# Editing an antibody Fv against a DeoR-family regulator

The surface covered by this antibody centres on a helical stretch of its target, a DeoR-family transcriptional regulator from Gammaproteobacteria, and extends onto neighbouring loops and a strand. Every structure described here is computed, and so is every verdict on whether an edit strengthens, weakens or maintains binding.

Target sequence: MTRQCIQQVHFSKAFIGIDGWQPETGFTGRDMMRTDVVNAVLEKECEAIVLTDSSKFGAVHSYSIGPVERFNRVITDSKIRASDLMYLEHSKLTVHVVDI

Starting Fv: VH: DVQLQESGPSLVKPSQTLSLTCSVTGDSITRGIWSWIRKFPGNRLEYMGYVSYNGSTSYNPSLKSRISITRDTSKNQYYLDLNSVTTEDTATYYCANLGRGYWGQGTLVTVSA VL: DIVLTQSPATLSVTPGNSVSLSCRASQSVRFYLHWYQQKSHESPRLLIKYATTLESGIPSRFRGRGRGTRFRLSINSVETEDFGMYFCQQALEDSLTFGGGTKLEIK

Co-folded model of the target and the binder:
Amino acid sequence: MTRQCIQQVHFSKAFIGIDGWQPETGFTGRDMMRTDVVNAVLEKECEAIVLTDSSKFGAVHSYSIGPVERFNRVITDSKIRASDLMYLEHSKLTVHVVDI
Amino acid sequence: DVQLQESGPSLVKPSQTLSLTCSVTGDSITRGIWSWIRKFPGNRLEYMGYVSYNGSTSYNPSLKSRISITRDTSKNQYYLDLNSVTTEDTATYYCANLGRGYWGQGTLVTVSA
Amino acid sequence: DIVLTQSPATLSVTPGNSVSLSCRASQSVRFYLHWYQQKSHESPRLLIKYATTLESGIPSRFRGRGRGTRFRLSINSVETEDFGMYFCQQALEDSLTFGGGTKLEIK
């Protein structure tokens, strides 16, 4: 049901939650079913934007969300470490930091 | 196209403060991490420190007592101040954004009486 | 601070031969290690990011490998444009450091 419903909906932007990110593994999720829904959304012609708190950077979970090159931007909080910001930029992601 | 350009004096006397400016065009210094790096005679690179998107700084511990990196977001420039220089501070100084792969051309600063 | 030790300091090679450059970290940097090339009168250029990932536009004769504390940069069939300095750089957390460099020169 969920994958088929997503195929029939049009949108310009998708805000994607993640559970982990490392440069080697890319974005990851801890729940297979939720990750499958996210990957179905990524198949649509839309701008894909990661929206997450900074605690997720450095974590790795079982299910891939991707590929990394599908994404353009990351929105995260001001607790992000400078090294994680540099890693995201090395992956060609534009990072928007908001204060919390 | 993004460009970084170092400017400042090419000659500084011992015990003075070395002050350099990095002028950034084509991108905003309110995003990313903006660094200073130097290359000594003999081709050794040293990472000196950075100023970040929110104005926070991090410095090489060997320089921490002498270094200050600041910025002016209205001019889109960031700065290096290195106090109490000696002839051992003679180097080519680069400004850089390592995450995005931007480097200035470098400026040679000689510390000499 | 994490110290990166590069060896050899100088490596002489005839074009067409292959070489391997070493970088050793004083503590684990996992895979957060980058390789830069710097030719005379140029700024450094990123070759390899995250120990093994080739940067876009870099020839496939460059290969990075390693993890933890021991890393290598290999150049298969060295070309004349490859001569210059090579630096490793760790980016684990906010403590960034460069290795001392290896000079690659014509034999």

Binder residues carry H: or L: for the heavy or light chain, and target residues have no prefix. Numbering is sequential along each chain and follows no antibody scheme. Each trial is compared with the reference, the best design so far, which is initially the starting Fv.

## H:Gly32 to Gln and L:Tyr32 to Val

H:Gly32, in CDR-H1, grazes Leu85 and Glu89, while L:Tyr32, in CDR-L1, rests against Pro23. With Gln and Val in their places, the predicted grip on the target loosens greatly, and the reference stands. The variant has no reliable bound arrangement. Gln may not fit where glycine lies against the helix, or Val may be too short to replace the ring.

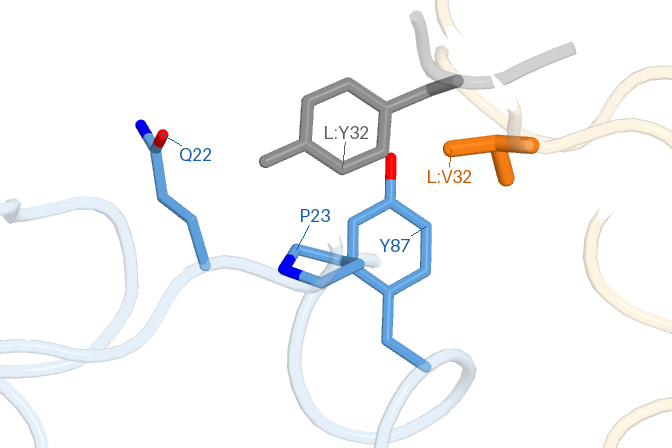
L:Tyr32 to Val near Gln22, Pro23 and Tyr87, with the old side chain gray, the new one orange and target residues blue. These views use one predicted model apiece and draw its polar contacts as dashes; only those that persist from model to model count as bonds in the text.

## H:Gly99 to Arg, L:Tyr50 to Trp and L:Leu92 to Gln

H:Gly99, in CDR-H3, makes a backbone-to-backbone hydrogen bond with His90. L:Tyr50, in CDR-L2, packs against Pro23, Tyr87 and His90 and hydrogen-bonds to the last two, while L:Leu92, in CDR-L3, brushes Ser83. Once Arg, Trp and Gln are in the sequence, affinity is expected to be far lower, so none is kept. The complex cannot be modelled with confidence. Two larger side chains beside His90 suggest crowding, although no edit can be singled out.

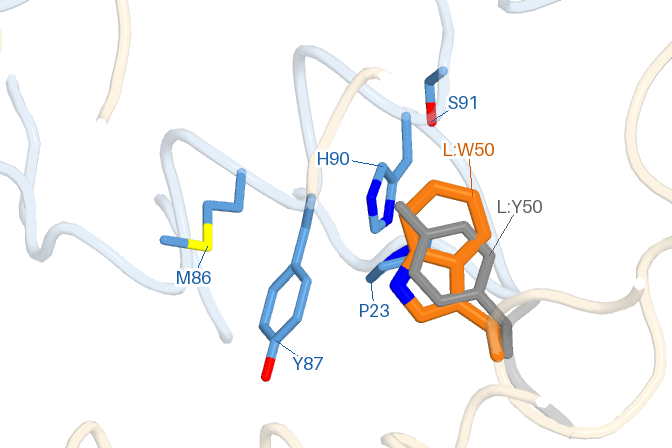
L:Tyr50 to Trp, superimposed on the reference pose, with Pro23, Met86, Tyr87 and His90.

## H:Ile33 to Val and H:Gly101 to Glu

H:Ile33, in CDR-H1, lies against Ala82, Leu85 and Met86, whereas H:Gly101, in CDR-H3, has no lasting contact. The computed call for Val and Glu is that binding is up, and the pair enters the reference. H:Val33 retains Ala82 and Met86, H:Glu101 hydrogen-bonds to His90, and the backbone of L:Glu93 gains a bond to Tyr87. The added polar contacts plausibly outweigh the lost packing on Leu85, but the two edits cannot be credited separately.

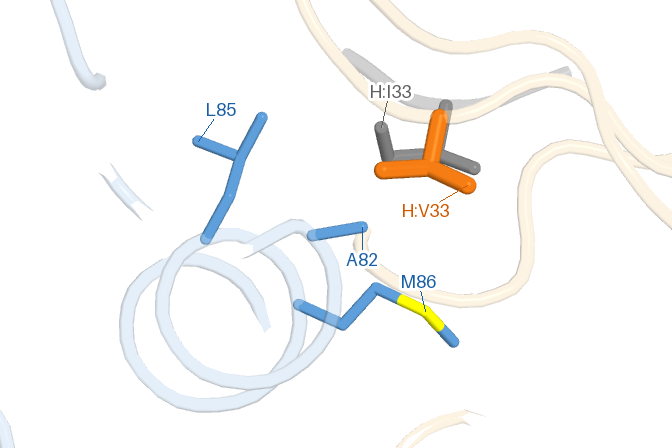
H:Ile33 to Val beside Ala82, Leu85 and Met86.

## H:Gly99 to Ser

H:Gly99 meets His90 through its backbone alone. The modelled grip of the Ser variant tightens greatly, and it becomes the reference. H:Ser99 packs against Met86 and His90 and hydrogen-bonds to Glu89. Nearby contacts rearrange: H:Tyr53 gains Ala82 as H:Val33 and H:Tyr50 lose it, and H:Asn54 takes over a bond to the Ser78 backbone from H:Tyr53. The gain belongs to this single edit, probably because serine fills a small space against the helix while offering a hydroxyl to the neighbouring carboxylate.

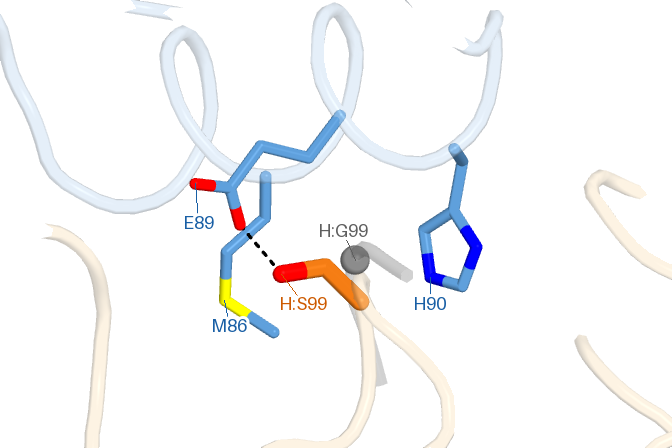
H:Gly99 to Ser among Met86, Glu89 and His90.

## H:Arg31 to Gly, H:Ser52 to Asp and H:Tyr53 to Phe

H:Arg31, in CDR-H1, only skims Val95. In CDR-H2, H:Ser52 has no stable partner, while H:Tyr53 packs against Ile80, Ala82, Leu85 and Val97 and bonds to the backbones of Ile80 and Ala82. With Gly, Asp and Phe in place, predicted affinity is higher, and all three are carried forward.

H:Gly31 makes no steady contact, H:Asp52 grazes Ala82, and H:Phe53 keeps Ile80, Leu85 and Val97 without the hydrogen bonds. H:Arg100 gains a salt bridge to Glu89, as it had in the starting design. That bridge may contribute, but the contacts do not reveal which edit is responsible.

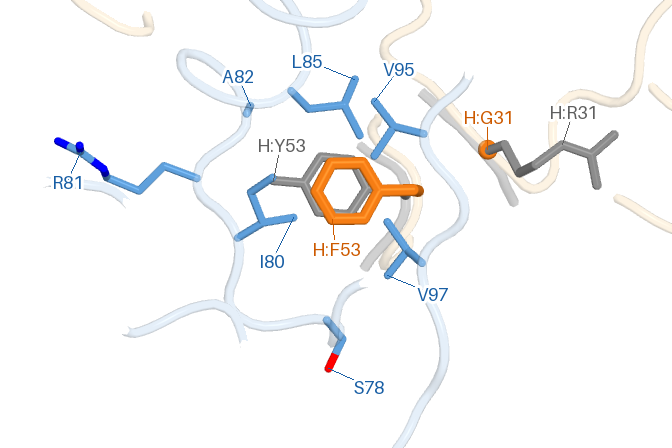
H:Tyr53 to Phe and H:Arg31 to Gly, with Ile80, Ala82, Leu85, Val95 and Val97.

## L:Phe31 to Leu and L:Tyr50 to Leu

L:Phe31, in CDR-L1, covers Pro23, Glu24 and Tyr87, and L:Tyr50 now packs against Tyr87 and His90. For two leucines, the prediction is that binding is essentially flat, and the reference is retained. Each leucine keeps its predecessor's partners, while L:Tyr32 adds packing on Pro23 and Tyr87 and L:His34 bonds to His90. Aliphatic side chains can apparently stand in for these rings, perhaps with help from their neighbours.

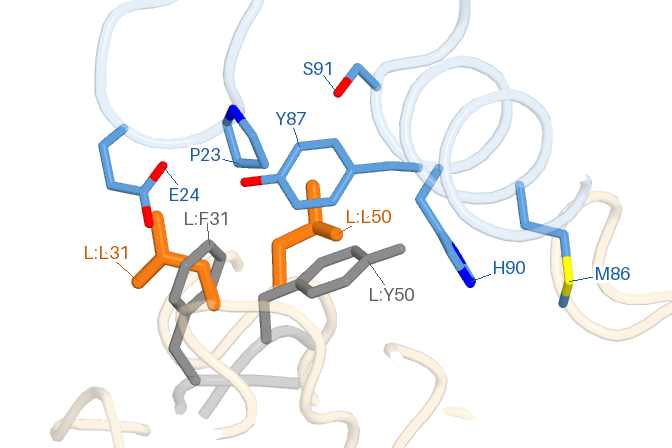
L:Phe31 to Leu and L:Tyr50 to Leu, facing Pro23, Glu24, Tyr87 and His90.

## H:Phe53 to Tyr

H:Phe53 sits on the hydrophobic patch of Ile80, Leu85 and Val97. The computed grip of the Tyr variant neither tightens nor loosens appreciably, so Phe stays. Tyr recovers the packing on Ala82 and the bonds to the Ile80 and Ala82 backbones, which may merely repay the cost of taking its hydroxyl out of water. The earlier three-edit gain therefore probably comes from H:Gly31, H:Asp52 or both.

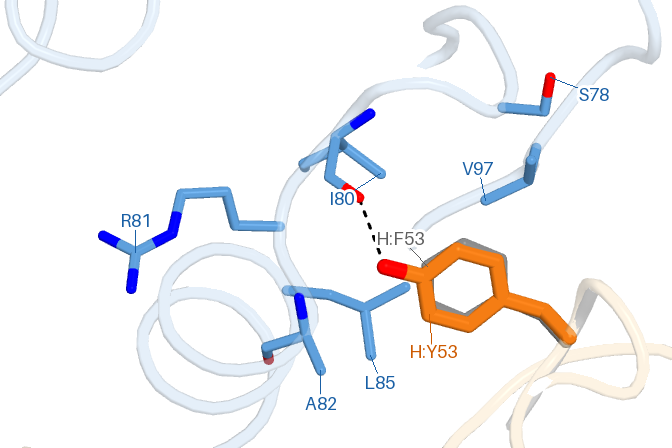
H:Phe53 to Tyr beside Ile80, Ala82, Leu85 and Val97.

## H:Gly32 to Asp, H:Ser99 to Leu and L:Leu96 to Ile

H:Gly32 lies just within reach of Leu85 and Glu89, H:Ser99 engages Met86, Glu89 and His90, and L:Leu96, in CDR-L3, has no persistent contact. Once Asp, Leu and Ile are introduced, modelled affinity is much lower, and the reference holds. No dependable pose emerges. Asp would bring negative charge near Glu89, and Leu would replace a hydrogen-bonding group with bulk, so either could be at fault.

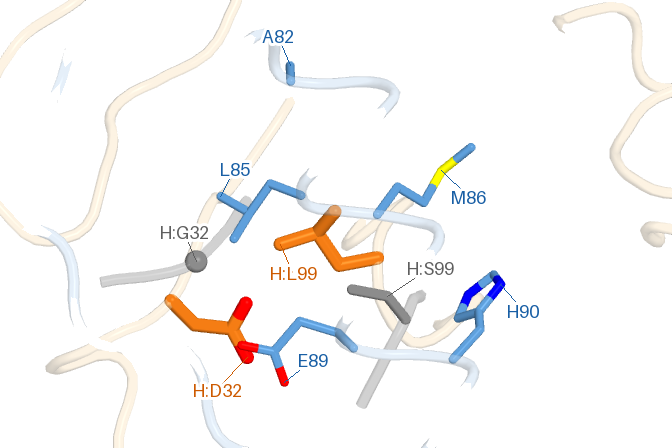
H:Ser99 to Leu and H:Gly32 to Asp, with Leu85, Met86, Glu89 and His90.

## H:Phe53 to Lys and H:Leu98 to Phe

H:Phe53 covers Ile80, Leu85 and Val97, while H:Leu98, in CDR-H3, lightly touches Met86 and His90. The call for Lys and Phe is that predicted binding is sharply down, and both are dropped. The variant's placement on the target is uncertain. A charged amine is a poor match for the hydrophobic patch, and a ring may not fit at H:98, but these effects are not separated.

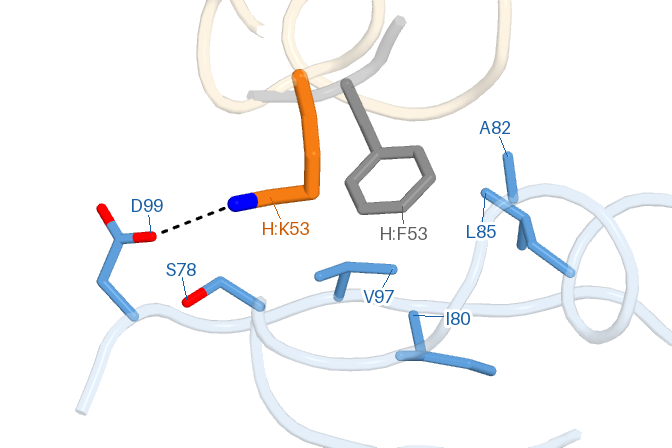
H:Phe53 to Lys near Ile80, Leu85, Val97 and Asp99.

## H:Phe53 to Ile and L:Phe31 to Tyr

These rings occupy different ends of the site, H:Phe53 on Ile80, Leu85 and Val97 and L:Phe31 on Pro23, Glu24 and Tyr87. With Ile and Tyr, the grip is expected to loosen, leaving the reference in place. H:Ile53 contacts Ser78 and Val97 but misses Ile80 and Leu85, and L:Tyr31 keeps only Glu24. Lost hydrophobic packing is the likely cause, though either position could account for it.

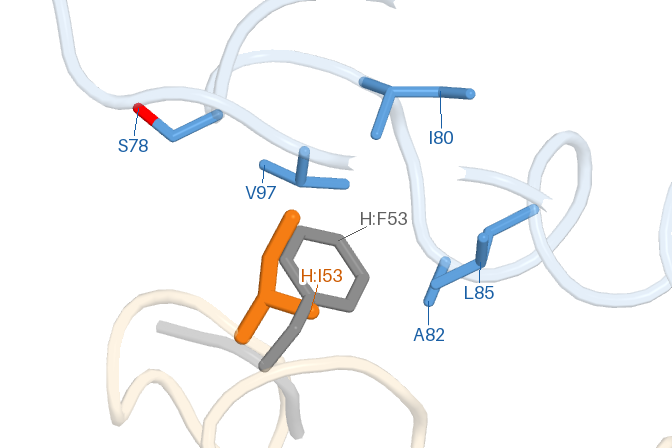
H:Phe53 to Ile with Ser78, Ile80, Leu85 and Val97.

## H:Leu98 to His and L:Lys49 to Gly

H:Leu98 is at the margin of Met86 and His90. The framework residue L:Lys49 packs against His90 and bonds to its backbone, while lying near the like charge of Lys92. Once His and Gly are in the sequence, computed affinity is far lower, and neither is adopted. No convincing complex is obtained. Any relief of repulsion may be outweighed by losing the hold on His90, by placing a polar ring at H:98, or by both.

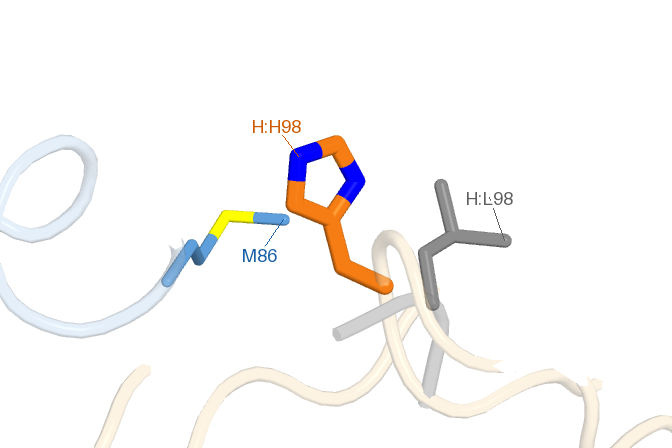
H:Leu98 to His, superimposed on the reference pose, beside Met86.

## H:Leu98 to Asp

Here H:Leu98, with its slight contacts to Met86 and His90, changes alone. The modelled call for Asp is that binding is steeply down, so Leu remains. There is no trustworthy pose, and such light contacts hardly explain the size of the loss. Leucine may support the conformation of CDR-H3, and a carboxylate may be unwelcome near Met86 and Glu89. A structural role would also fit the poor predictions for the variants containing Phe or His here.

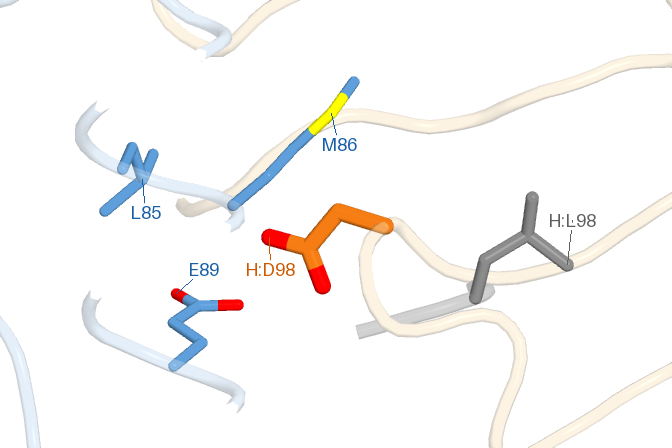
H:Leu98 to Asp near Leu85, Met86 and Glu89.

## L:Tyr50 to Arg

L:Tyr50 rests against Tyr87 and His90. The predicted grip of the Arg variant loosens, and the reference is unchanged. Arg keeps both partners and adds a bond to the His90 backbone, while L:Tyr32 and L:His34 gain packing, but L:Phe31 loses Pro23 and Tyr87. That disturbance, or extra positive charge near L:Lys49 and the target's Lys92, may cost more than the new contacts supply.

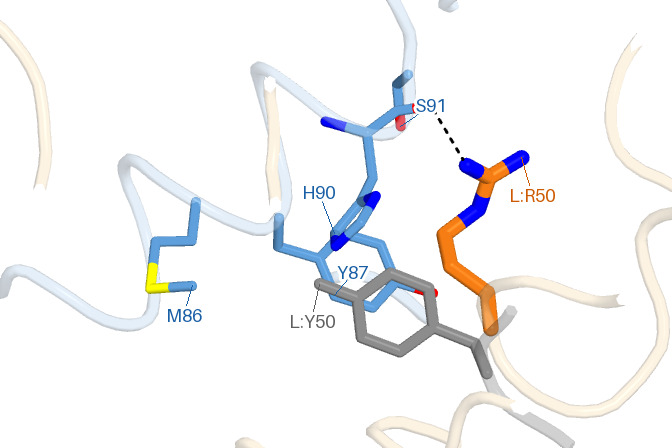
L:Tyr50 to Arg with Met86, Tyr87, His90 and Ser91.

## H:Phe53 to Tyr, H:Ser99 to Leu and L:Tyr32 to His

H:Phe53 occupies its hydrophobic patch, H:Ser99 contacts Met86, Glu89 and His90, and L:Tyr32 now only brushes Pro23. With Tyr, Leu and His in place, affinity is predicted to be much lower, and the variant is set aside. Its binding mode is unresolved. Since H:Tyr53 alone is neutral, suspicion falls on the other two edits. H:Leu99 appears in both this and an earlier large loss, although never by itself.

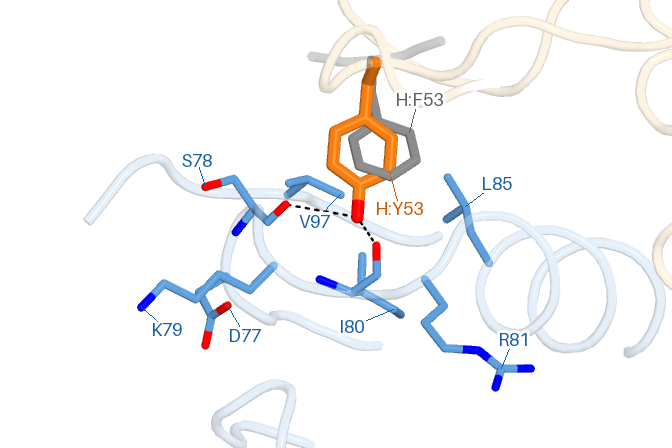
H:Phe53 to Tyr beside Ser78, Ile80, Leu85 and Val97.

## L:Tyr50 to Asn and L:Glu55 to Phe

In CDR-L2, L:Tyr50 packs against Tyr87 and His90, and L:Glu55 forms a salt bridge with Lys92. The computed call for Asn and Phe is that binding is down, so the reference persists. L:Asn50 reaches only Tyr87, and L:Phe55 finds no stable partner. L:Tyr32 gains packing and L:Lys49 is no longer close to Lys92, but these changes apparently fail to offset the lost bridge and His90 contact.

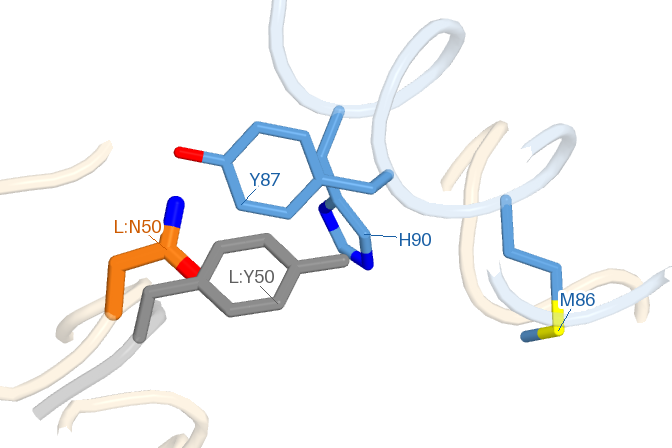
L:Tyr50 to Asn with Met86, Tyr87 and His90.

## L:Phe31 to Asn

L:Phe31 spans Pro23, Glu24 and Tyr87. Once Asn is in the sequence, expected affinity is about the same, and Phe is retained. Asn only grazes Glu24 and Tyr87, but L:Tyr32 picks up Pro23, which may compensate. Together with the leucine variant, this suggests that the ring is dispensable, and that the loss in the trial containing L:Tyr31 may owe more to H:Ile53.

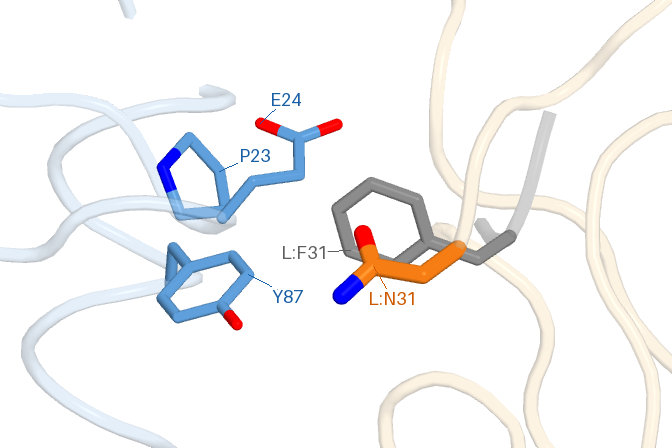
L:Phe31 to Asn near Pro23, Glu24 and Tyr87.

## The resulting design and what the target wants

The best design carries H:Gly31, H:Val33, H:Asp52, H:Phe53, H:Ser99 and H:Glu101 with the original light chain. Its interface is modelled with confidence, and it is predicted to bind far better than the starting Fv.

Final Fv: VH: DVQLQESGPSLVKPSQTLSLTCSVTGDSITGGVWSWIRKFPGNRLEYMGYVDFNGSTSYNPSLKSRISITRDTSKNQYYLDLNSVTTEDTATYYCANLSREYWGQGTLVTVSA VL: DIVLTQSPATLSVTPGNSVSLSCRASQSVRFYLHWYQQKSHESPRLLIKYATTLESGIPSRFRGRGRGTRFRLSINSVETEDFGMYFCQQALEDSLTFGGGTKLEIK

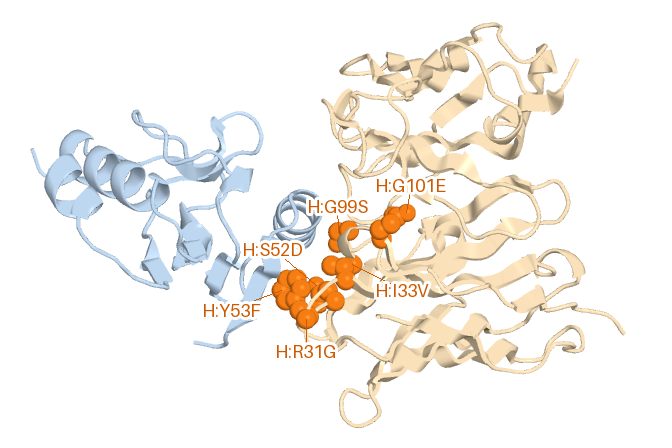
The whole final complex, with the target pale blue, the binder pale orange and side chains that differ from the start as orange spheres.

The predictions favor a small hydrogen-bonding side chain at H:99, where Ser meets Met86, Glu89 and His90 and gives the clearest single gain. They favor an aromatic ring at H:53, either Phe or Tyr, over Ile80, Leu85 and Val97. At L:50, Tyr or, in the combination tested, Leu provides uncharged packing against Tyr87 and His90, while L:31 is more permissive.

Around these positions, H:Val33 packs on Met86, H:Tyr50 on Ala82, and H:Asn54 and L:Lys49 bond to the backbones of Ser78 and His90. Complementary charges complete the modelled interface, pairing H:Arg100 with Glu89, L:Arg30 with Glu24 and L:Glu55 with Lys92, although none is tested alone.

The predictions argue most directly against Asp at H:98 and Arg at L:50. Combined edits also caution against bulk at H:99, side chains at H:32, Lys or Ile at H:53, and other replacements of H:Leu98, a residue that appears to matter far more than its light contacts suggest.